Substitutions in a minibinder against an octopus UspA domain-containing protein

The starting design was a 92-residue minibinder modelled against a UspA domain-containing protein from octopus. All structures and binding effects described here were computed, and none was measured.

Target sequence: MAMTGEKRNVILAMDGSEHSNFALEFYKRNIYHPRDKVIAVHVPEYHKLQNSPSVITADADNLSEVFKEESGRIQKNVDTIKKRLDDAGLPDAEVKIIAGKPGEAIVHASQEEQAHLIVTGTRGLGTIRRTLVGSVSDYVLHHANVPVLICRHKSH

Starting binder sequence: MKEKTPKVKFKSHPKEYGRELIKKIEPFDKKTKKELLKRYDKAYDKFEKENKKLEKKENPTKEEKERFAKAFIFLAIVSQSIYKIADELRKQ

This is the structural model for those sequences.
């Protein structure tokens, strides 16, 4: 009696950018196996409140206008991610929107899901620059206990 | 039968994991960390309460979904603002 392979749990770090979309397409075309459990992870960033000194003292009612704006932006990102997964032929994928620090949240999600592989783009996960990997992808590479695939997008 | 689409779930780190991150922030003094932990705990507990409510429901209303989304976003903003402020203080 022969076993025909094991299920793999795969984390796709996605932020709605073209870099993360390239990584999704590369994974689907070159690495994907039908028995893979795919979990797309998105960790929203909140630019409007980055320099706000009042967050420590604010309560939810004082931030209602910001909540509305950020909720809309997050929903738009979620819709983009869902569409890209569906277009890539992954309608069974889970999408996890995680509150937290991006690199740490991705690593923790990989541990919680007992991932066998983490797939990321080079720059769409936090920082700009050209030469290597962004700070989020760099954190993931150094702290993950599983293989990390970093997909470099050629377009500049 | 409903069409198959990617399922979306909203998550956070476990509460204690986030608390430990806050405890490790070196630029903040002990009093500041205590206040930040109170804010974090309140935001986290609200998120967890709303998440458990939706867990029990097959067809949550629009208002229930919005209440949950607000709780999630508040937790996310509190968390990221704490870490961003800490990062700015380390650069000084």
């Amino acid at each position: 009696m022969a076993m025909t392979g094991e299920k793999r749990n795969v984390i796709l770090a996605m932020d709605g950018s073209e870099h993360s979309n390239f990584a999704l397409e590369f994974y689907k075309r070159n690495i994907y196996h039908p028995r893979d459990k795919v979990i797309a992870v998105h960790v929203p960033e909140y630019h409007k409140l980055q320099n706000s000194p009042s967050v420590i003292t604010a309560d939810a009612d004082n931030l209602s206008e910001v909540f509305k704006e950020e909720s809309g932006r997050i929903q738009k990102n979620v819709d983009t991610i869902k569409k890209r997964l569906d277009d890539a032929g992954l309608p069974d994928a889970e999408v996890k929107i995680i509150a937290g620090k991006p690199g740490e949240a991705i690593v923790h999600a990989s541990q919680e899901e007992q991932a066998h592989l983490i797939v990321t783009g080079t720059r769409g996960l936090g920082t700009i620059r050209r030469t290597l990997v962004g700070s989020v992808s760099d954190y993931v590479l150094h702290h993950a206990n599983v293989p990390v695939l970093i997909c470099r997008h050629k377009s500049h | 039968m409903k069409e198959k689409t990617p399922k979306v779930k909203f998550k956070s780190h476990p509460k204690e994991y986030g608390r430990e991150l806050i405890k490790k922030i070196e630029p903040f003094d002990k009093k500041t960390k205590k206040e930040l932990l109170k804010r974090y705990d309140k935001a986290y507990d609200k998120f967890e309460k709303e998440n458990k409510k939706l867990e029990k429901k097959e067809n949550p209303t629009k208002e229930e979904k919005e209440r949950f989304a607000k709780a999630f976003i508040f937790l996310a903003i509190v968390s990221q603002s704490i870490y961003k402020i800490a990062d700015e203080l380390r650069k000084q």

The binder's first strand paired with target strand residues A93 to A99 through backbone hydrogen bonds. Its third helix lay across target Y46, L49, F67 and I97, and its second helix reached the target loop around I56. Each mutant was built on, and compared with, the best design so far, called the incumbent.

The first mutant was F72L, in the third helix, where the phenylalanine rested against target I97, I98 and A99. If F72L were made, binding would probably be severely compromised. The mutant could not be placed reliably on the target. Leucine is still hydrophobic, so the size or flat shape of the ring probably mattered.

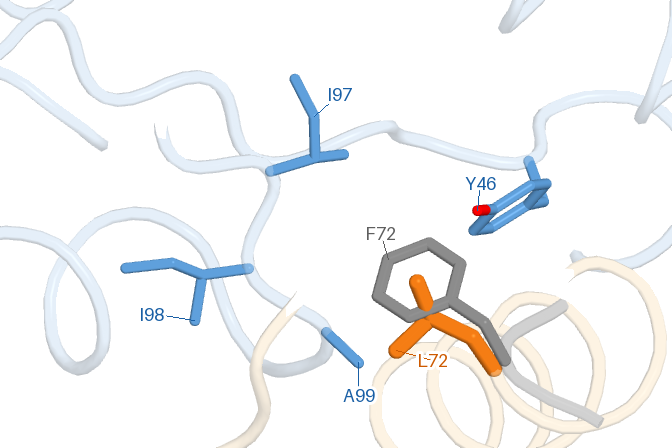
F72L beside target Y46 and I97 to A99, with the old side chain gray, the new one orange and target residues blue. Dashes in these pictures mark polar contacts in a single prediction; the text follows the consensus of the predictions, so the two can differ.

Next came K7F+F74N+I77N. Binder K7 made backbone bonds to target A93 and V95, F74 touched target A60, L63 and F67, and I77 touched target Y46, L49 and F67. The model said these substitutions greatly weakened the interface. No trustworthy complex emerged. Putting polar amides against a hydrophobic patch was a plausible cause, though K7F could have contributed.

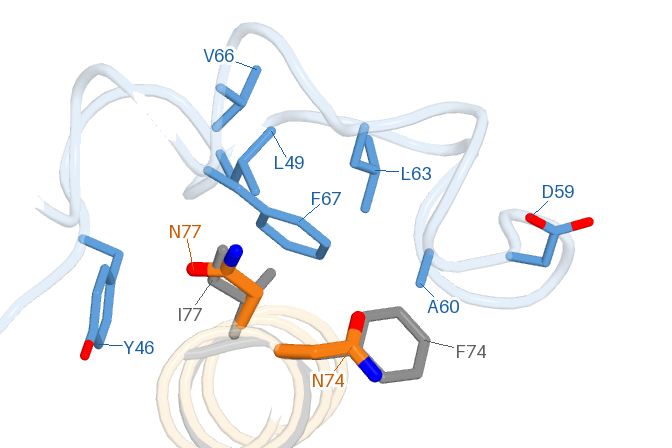
I77N and F74N, overlaid on the earlier design's pose, near target Y46, L49, L63 and F67.

In P14K+R39F+F72M, the proline had touched target H108, the arginine had hydrogen-bonded to the backbone of target I56 and A58, and F72 had covered the target strand. With these changes, predicted affinity fell steeply. The binding arrangement was again uncertain. Losing the F72 ring might have sufficed, leaving the other substitutions hard to judge.

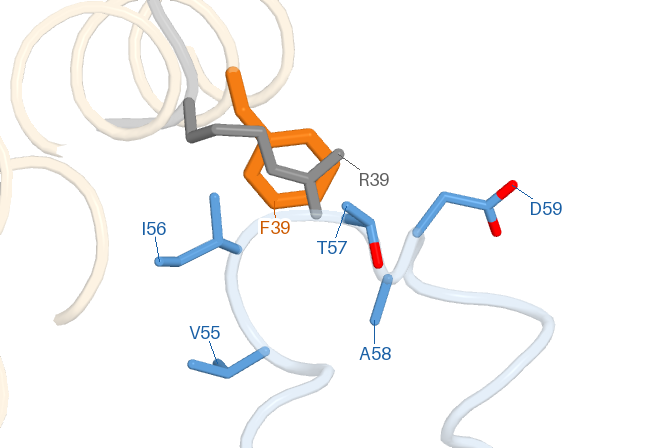
R39F, overlaid on the earlier design's pose, beside target V55 to D59.

K9Y altered a strand residue whose backbone bonded to target V95 and I97. If K9Y were made, binding would probably improve, and it became the incumbent. The tyrosine kept those bonds and lay against target E94 and K96, although binder K4 lost its salt bridge to target D92. Tyrosine suits strands, and its ring probably covered the long neighboring side chains without bringing positive charge near target K96.

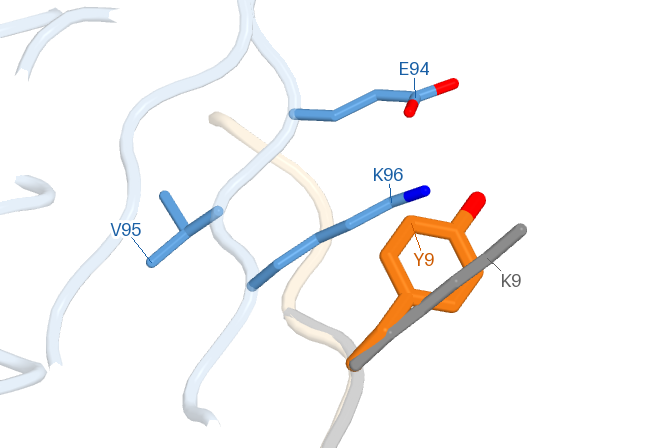
K9Y beside target E94, V95 and K96.

K4R+H13L changed the loops flanking the strand. Binder K4 now only grazed target D86, P91 and D92, while H13 touched target H108. The model said the pair strengthened the interface, and both were carried forward. Arginine restored the salt bridge to target D92. Leucine made a backbone bond to target A99 and nestled against G100, E104, A105 and H108, perhaps extending the strand pairing. Neither substitution was tested alone.

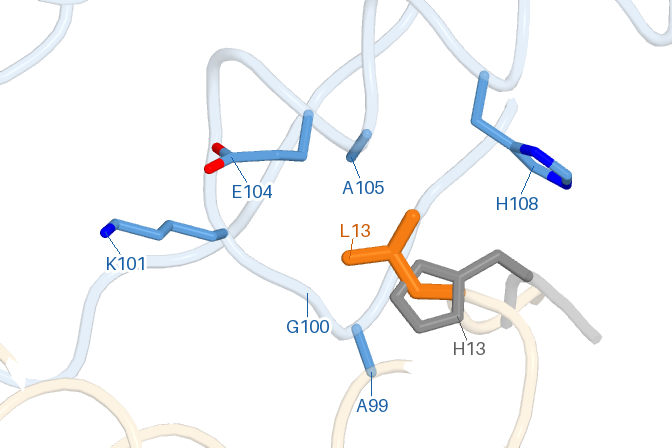
H13L among target A99, G100, E104, A105 and H108.

P6K+F74I replaced a loop proline lying against target K82, L85 and P91, and a ring lying against target F67. With this pair, predicted affinity fell. The lysine gained a salt bridge to target D86 and bonds to the backbone of L90 and P91, but the isoleucine made no lasting contact. The new polar bonds may not have repaid the loss of aromatic packing or proline's rigidity.

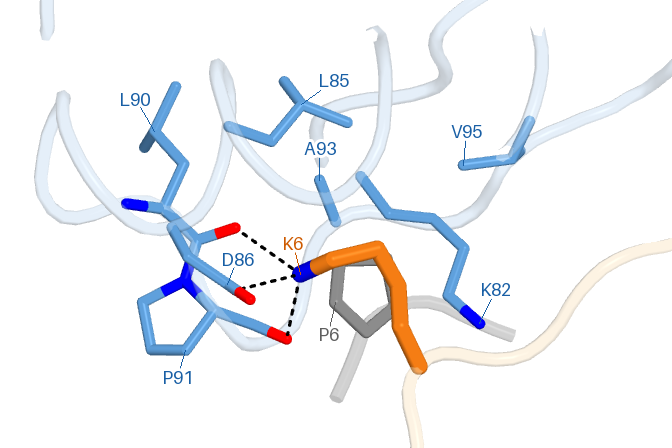
P6K near target K82, L85, D86, L90 and P91.

A76G removed a methyl group that touched target Y46 from the third helix. If A76G were made, binding would probably be little changed, so the incumbent stayed. Glycine only brushed target Y46 and A99, suggesting that the methyl contributed little.

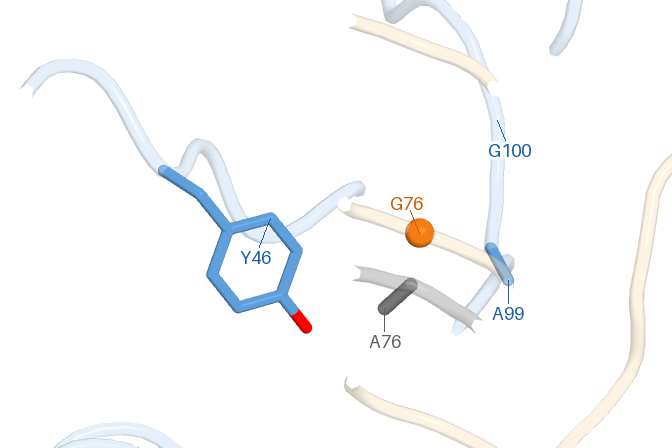
A76G beside target Y46, A99 and G100.

L36H changed a second-helix leucine resting on target I56. The model said L36H left the interface about as strong, and it was not kept. Histidine had no persistent contact with the target, so this hydrophobic contact appeared dispensable.

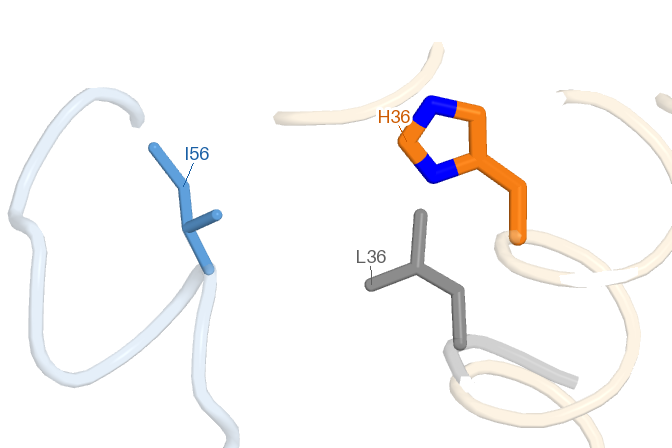
L36H beside target I56.

K70W replaced a third-helix lysine lying along target F67. With K70W, predicted affinity stayed about where it was, and the incumbent was retained. Tryptophan touched target S64 as well as F67, but the extra bulk brought no evident benefit, perhaps because lysine's carbon chain already covered enough.

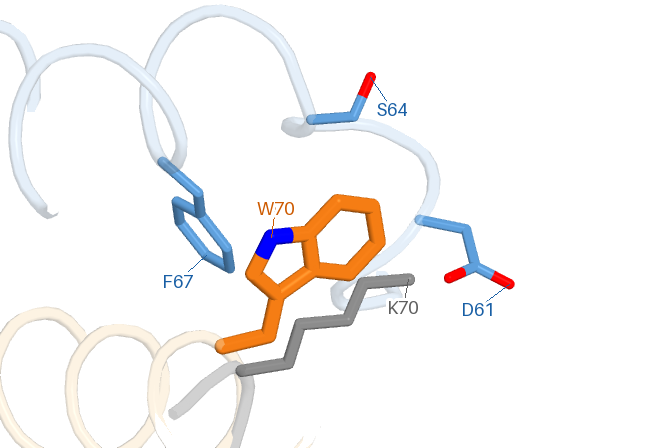
K70W near target D61, S64 and F67.

In R4K+F10L+Y17D, binder R4 had paired with target D92, F10 had touched target I97, and Y17 in the first helix had hydrogen-bonded to target E104. If these substitutions were made, binding would probably be much the same, and they were set aside. The salt bridge and hydrogen bond disappeared, while leucine still reached target I97. Neither polar link seemed essential, though new contacts from binder L21 to target K101 and E104 may have compensated.

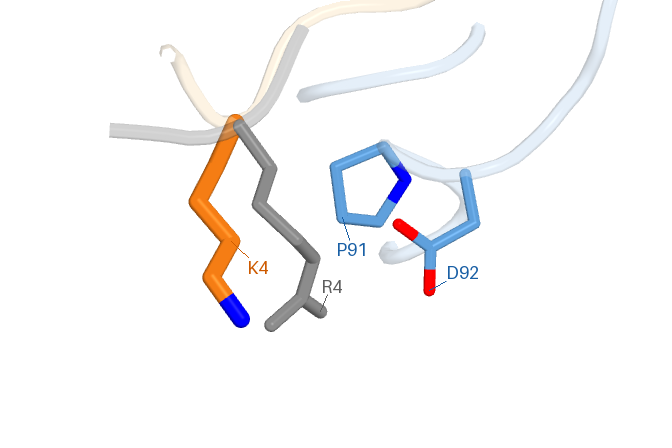
R4K beside target P91 and D92.

R4K+K7Y+Q80D changed the arginine paired with target D92, a strand lysine backbone-bonded to target V95, and a helix glutamine resting on target Y46. The model said this combination weakened the interface. The salt bridge vanished, the tyrosine added a backbone bond to target A93, and the aspartate touched target L49 instead of Y46. Since R4K had been tolerated in the previous mutant, a short, charged side chain beside hydrophobic residues made Q80D a suspect, without excluding K7Y.

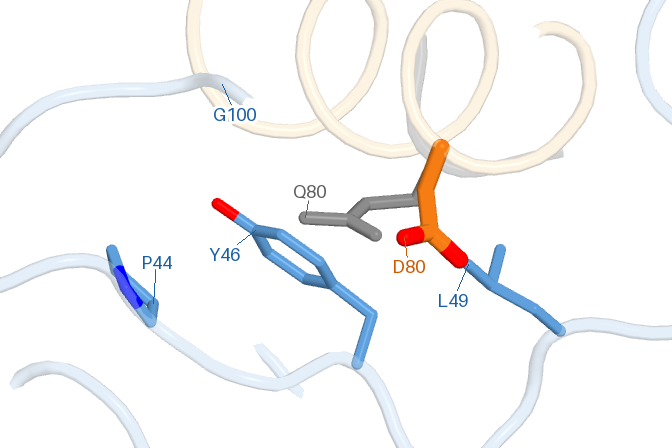
Q80D near target P44, Y46, L49 and G100.

K11F+P14G replaced a strand lysine that touched target I98 and lay close to the like-charged K96, along with the proline against target H108. With this pair, predicted affinity dropped sharply. Phenylalanine kept the backbone bonds and removed the repulsion but missed target I98, while glycine lost hold of H108. A more flexible loop might explain the drop, though the two effects could not be separated.

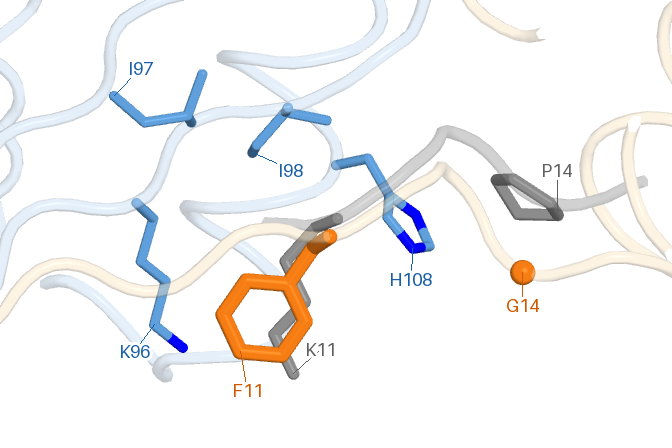
K11F and P14G near target K96, I97, I98 and H108.

K11R+F72S+E88D changed the same strand lysine, the ring over target I97 and A99, and a helix glutamate without regular target contact. If these were made, binding would probably be badly compromised. Arginine kept the backbone bonds and remained near target K96, while neither serine nor aspartate engaged the target. As with leucine and methionine at binder position 72, losing the ring was the likeliest cause.

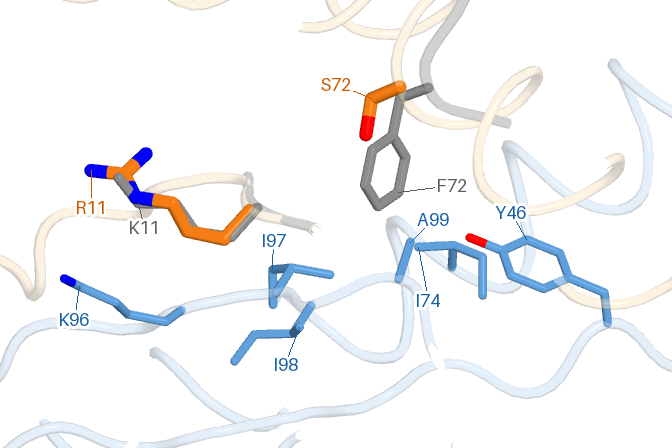
K11R and F72S near target Y46, I74 and K96 to A99.

I77M+S79L+K84D lay wholly in the third helix. Binder I77 touched target L49 and F67, while S79 and K84 made no consistent contact. The model said the trio strengthened the interface, and it became the incumbent. Methionine reached target Y46, V55 and V66 as well as L49 and F67, leucine met target A99, and aspartate stayed clear. Fuller hydrophobic packing probably helped, but no single substitution could be credited.

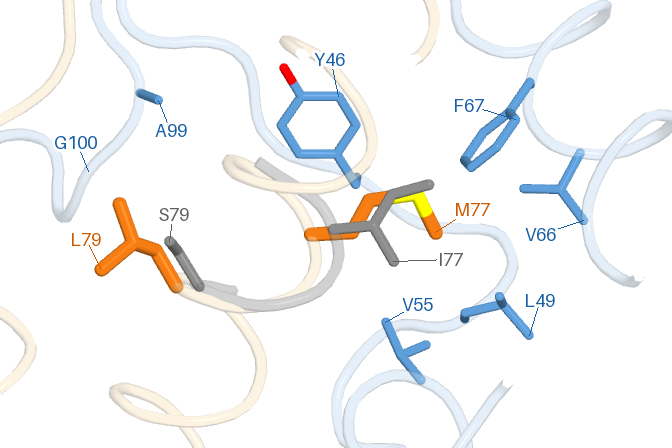
I77M and S79L among target Y46, L49, V55, V66, F67 and A99.

In R39M+A69M+L75H, binder R39 had bonded to the backbone of target I56 and T57, A69 had grazed target S71, and L75 had no stable contact. With these substitutions, predicted affinity rose, and all were carried forward. Binder M39 lay against target I56 without the hydrogen bonds, M69 reached target I74, and H75 skimmed target A99. Added nonpolar contact might have outweighed the lost bonds, though the individual contributions were unresolved.

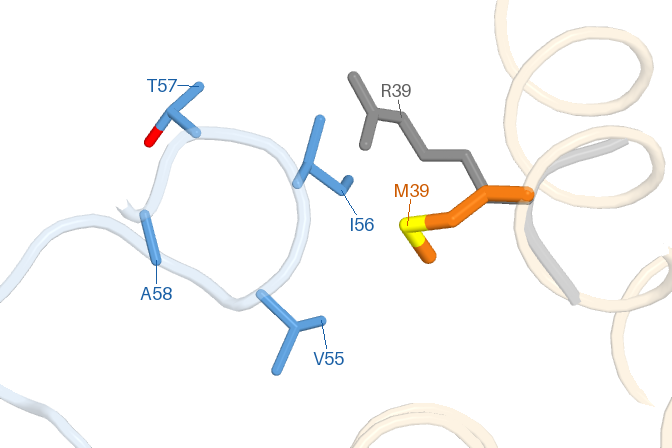
R39M beside target V55, I56, T57 and A58.

R4A+S12N+F74Y replaced the arginine against target P91 and D92, a strand serine grazing target I98 and A99, and the ring on target F67. If these were made, binding would probably be heavily compromised. Alanine lost the salt bridge and asparagine made little contact, while tyrosine touched target L63 and F67 and bonded to the backbone of A58. Binder K11 and L13 both lost their backbone bonds to target A99. Frayed strand pairing was a possible cause, but could not be assigned to one substitution.

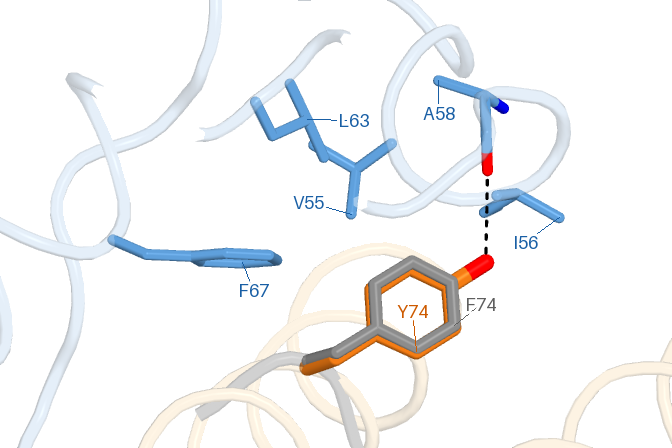
F74Y near target V55, I56, A58, L63 and F67.

The best design overall carried K4R+K9Y+H13L+R39M+A69M+L75H+I77M+S79L+K84D. It was predicted to bind far better than the start, with a confidently modelled interface.

Final binder sequence: MKERTPKVYFKSLPKEYGRELIKKIEPFDKKTKKELLKMYDKAYDKFEKENKKLEKKENPTKEEKERFMKAFIFHAMVLQSIYDIADELRKQ

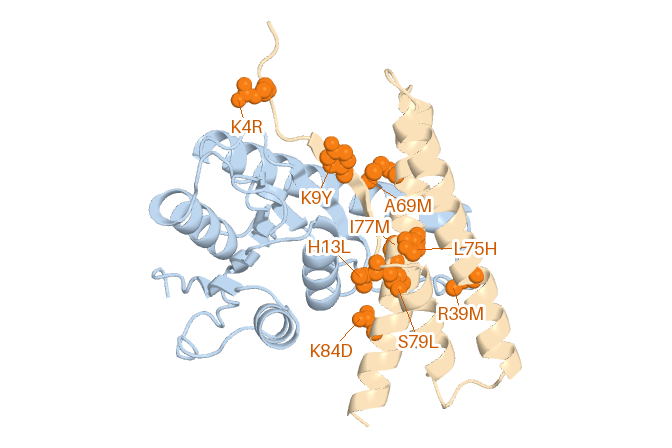
The final complex, with the target pale blue, the binder pale orange and side chains that differ from the start as orange spheres.

The predictions favored a binder that paired its strand with target V95 to A99 and covered the adjoining hydrophobic surface with a helix. The clearest single preferences were binder F72 over target I97 and A99, and Y9 beside target E94 and K96. Within combinations, they favored leucine at binder position 13 near target A105 and H108, methionine at 77 among target Y46, L49 and V66, methionines at 39 and 69 against target I56 and I74, and leucine at 79 near target G100. Binder positions 36, 70 and 76 tolerated the changes tried, and the salt bridge from position 4 appeared optional.

The predictions argued most firmly against removing the F72 ring. They also favored keeping binder F74, P14 and Q80 and avoiding a small polar residue at 77, although that evidence came only from combined substitutions. Extra hydrogen bonds or salt bridges did not by themselves signal better predicted binding.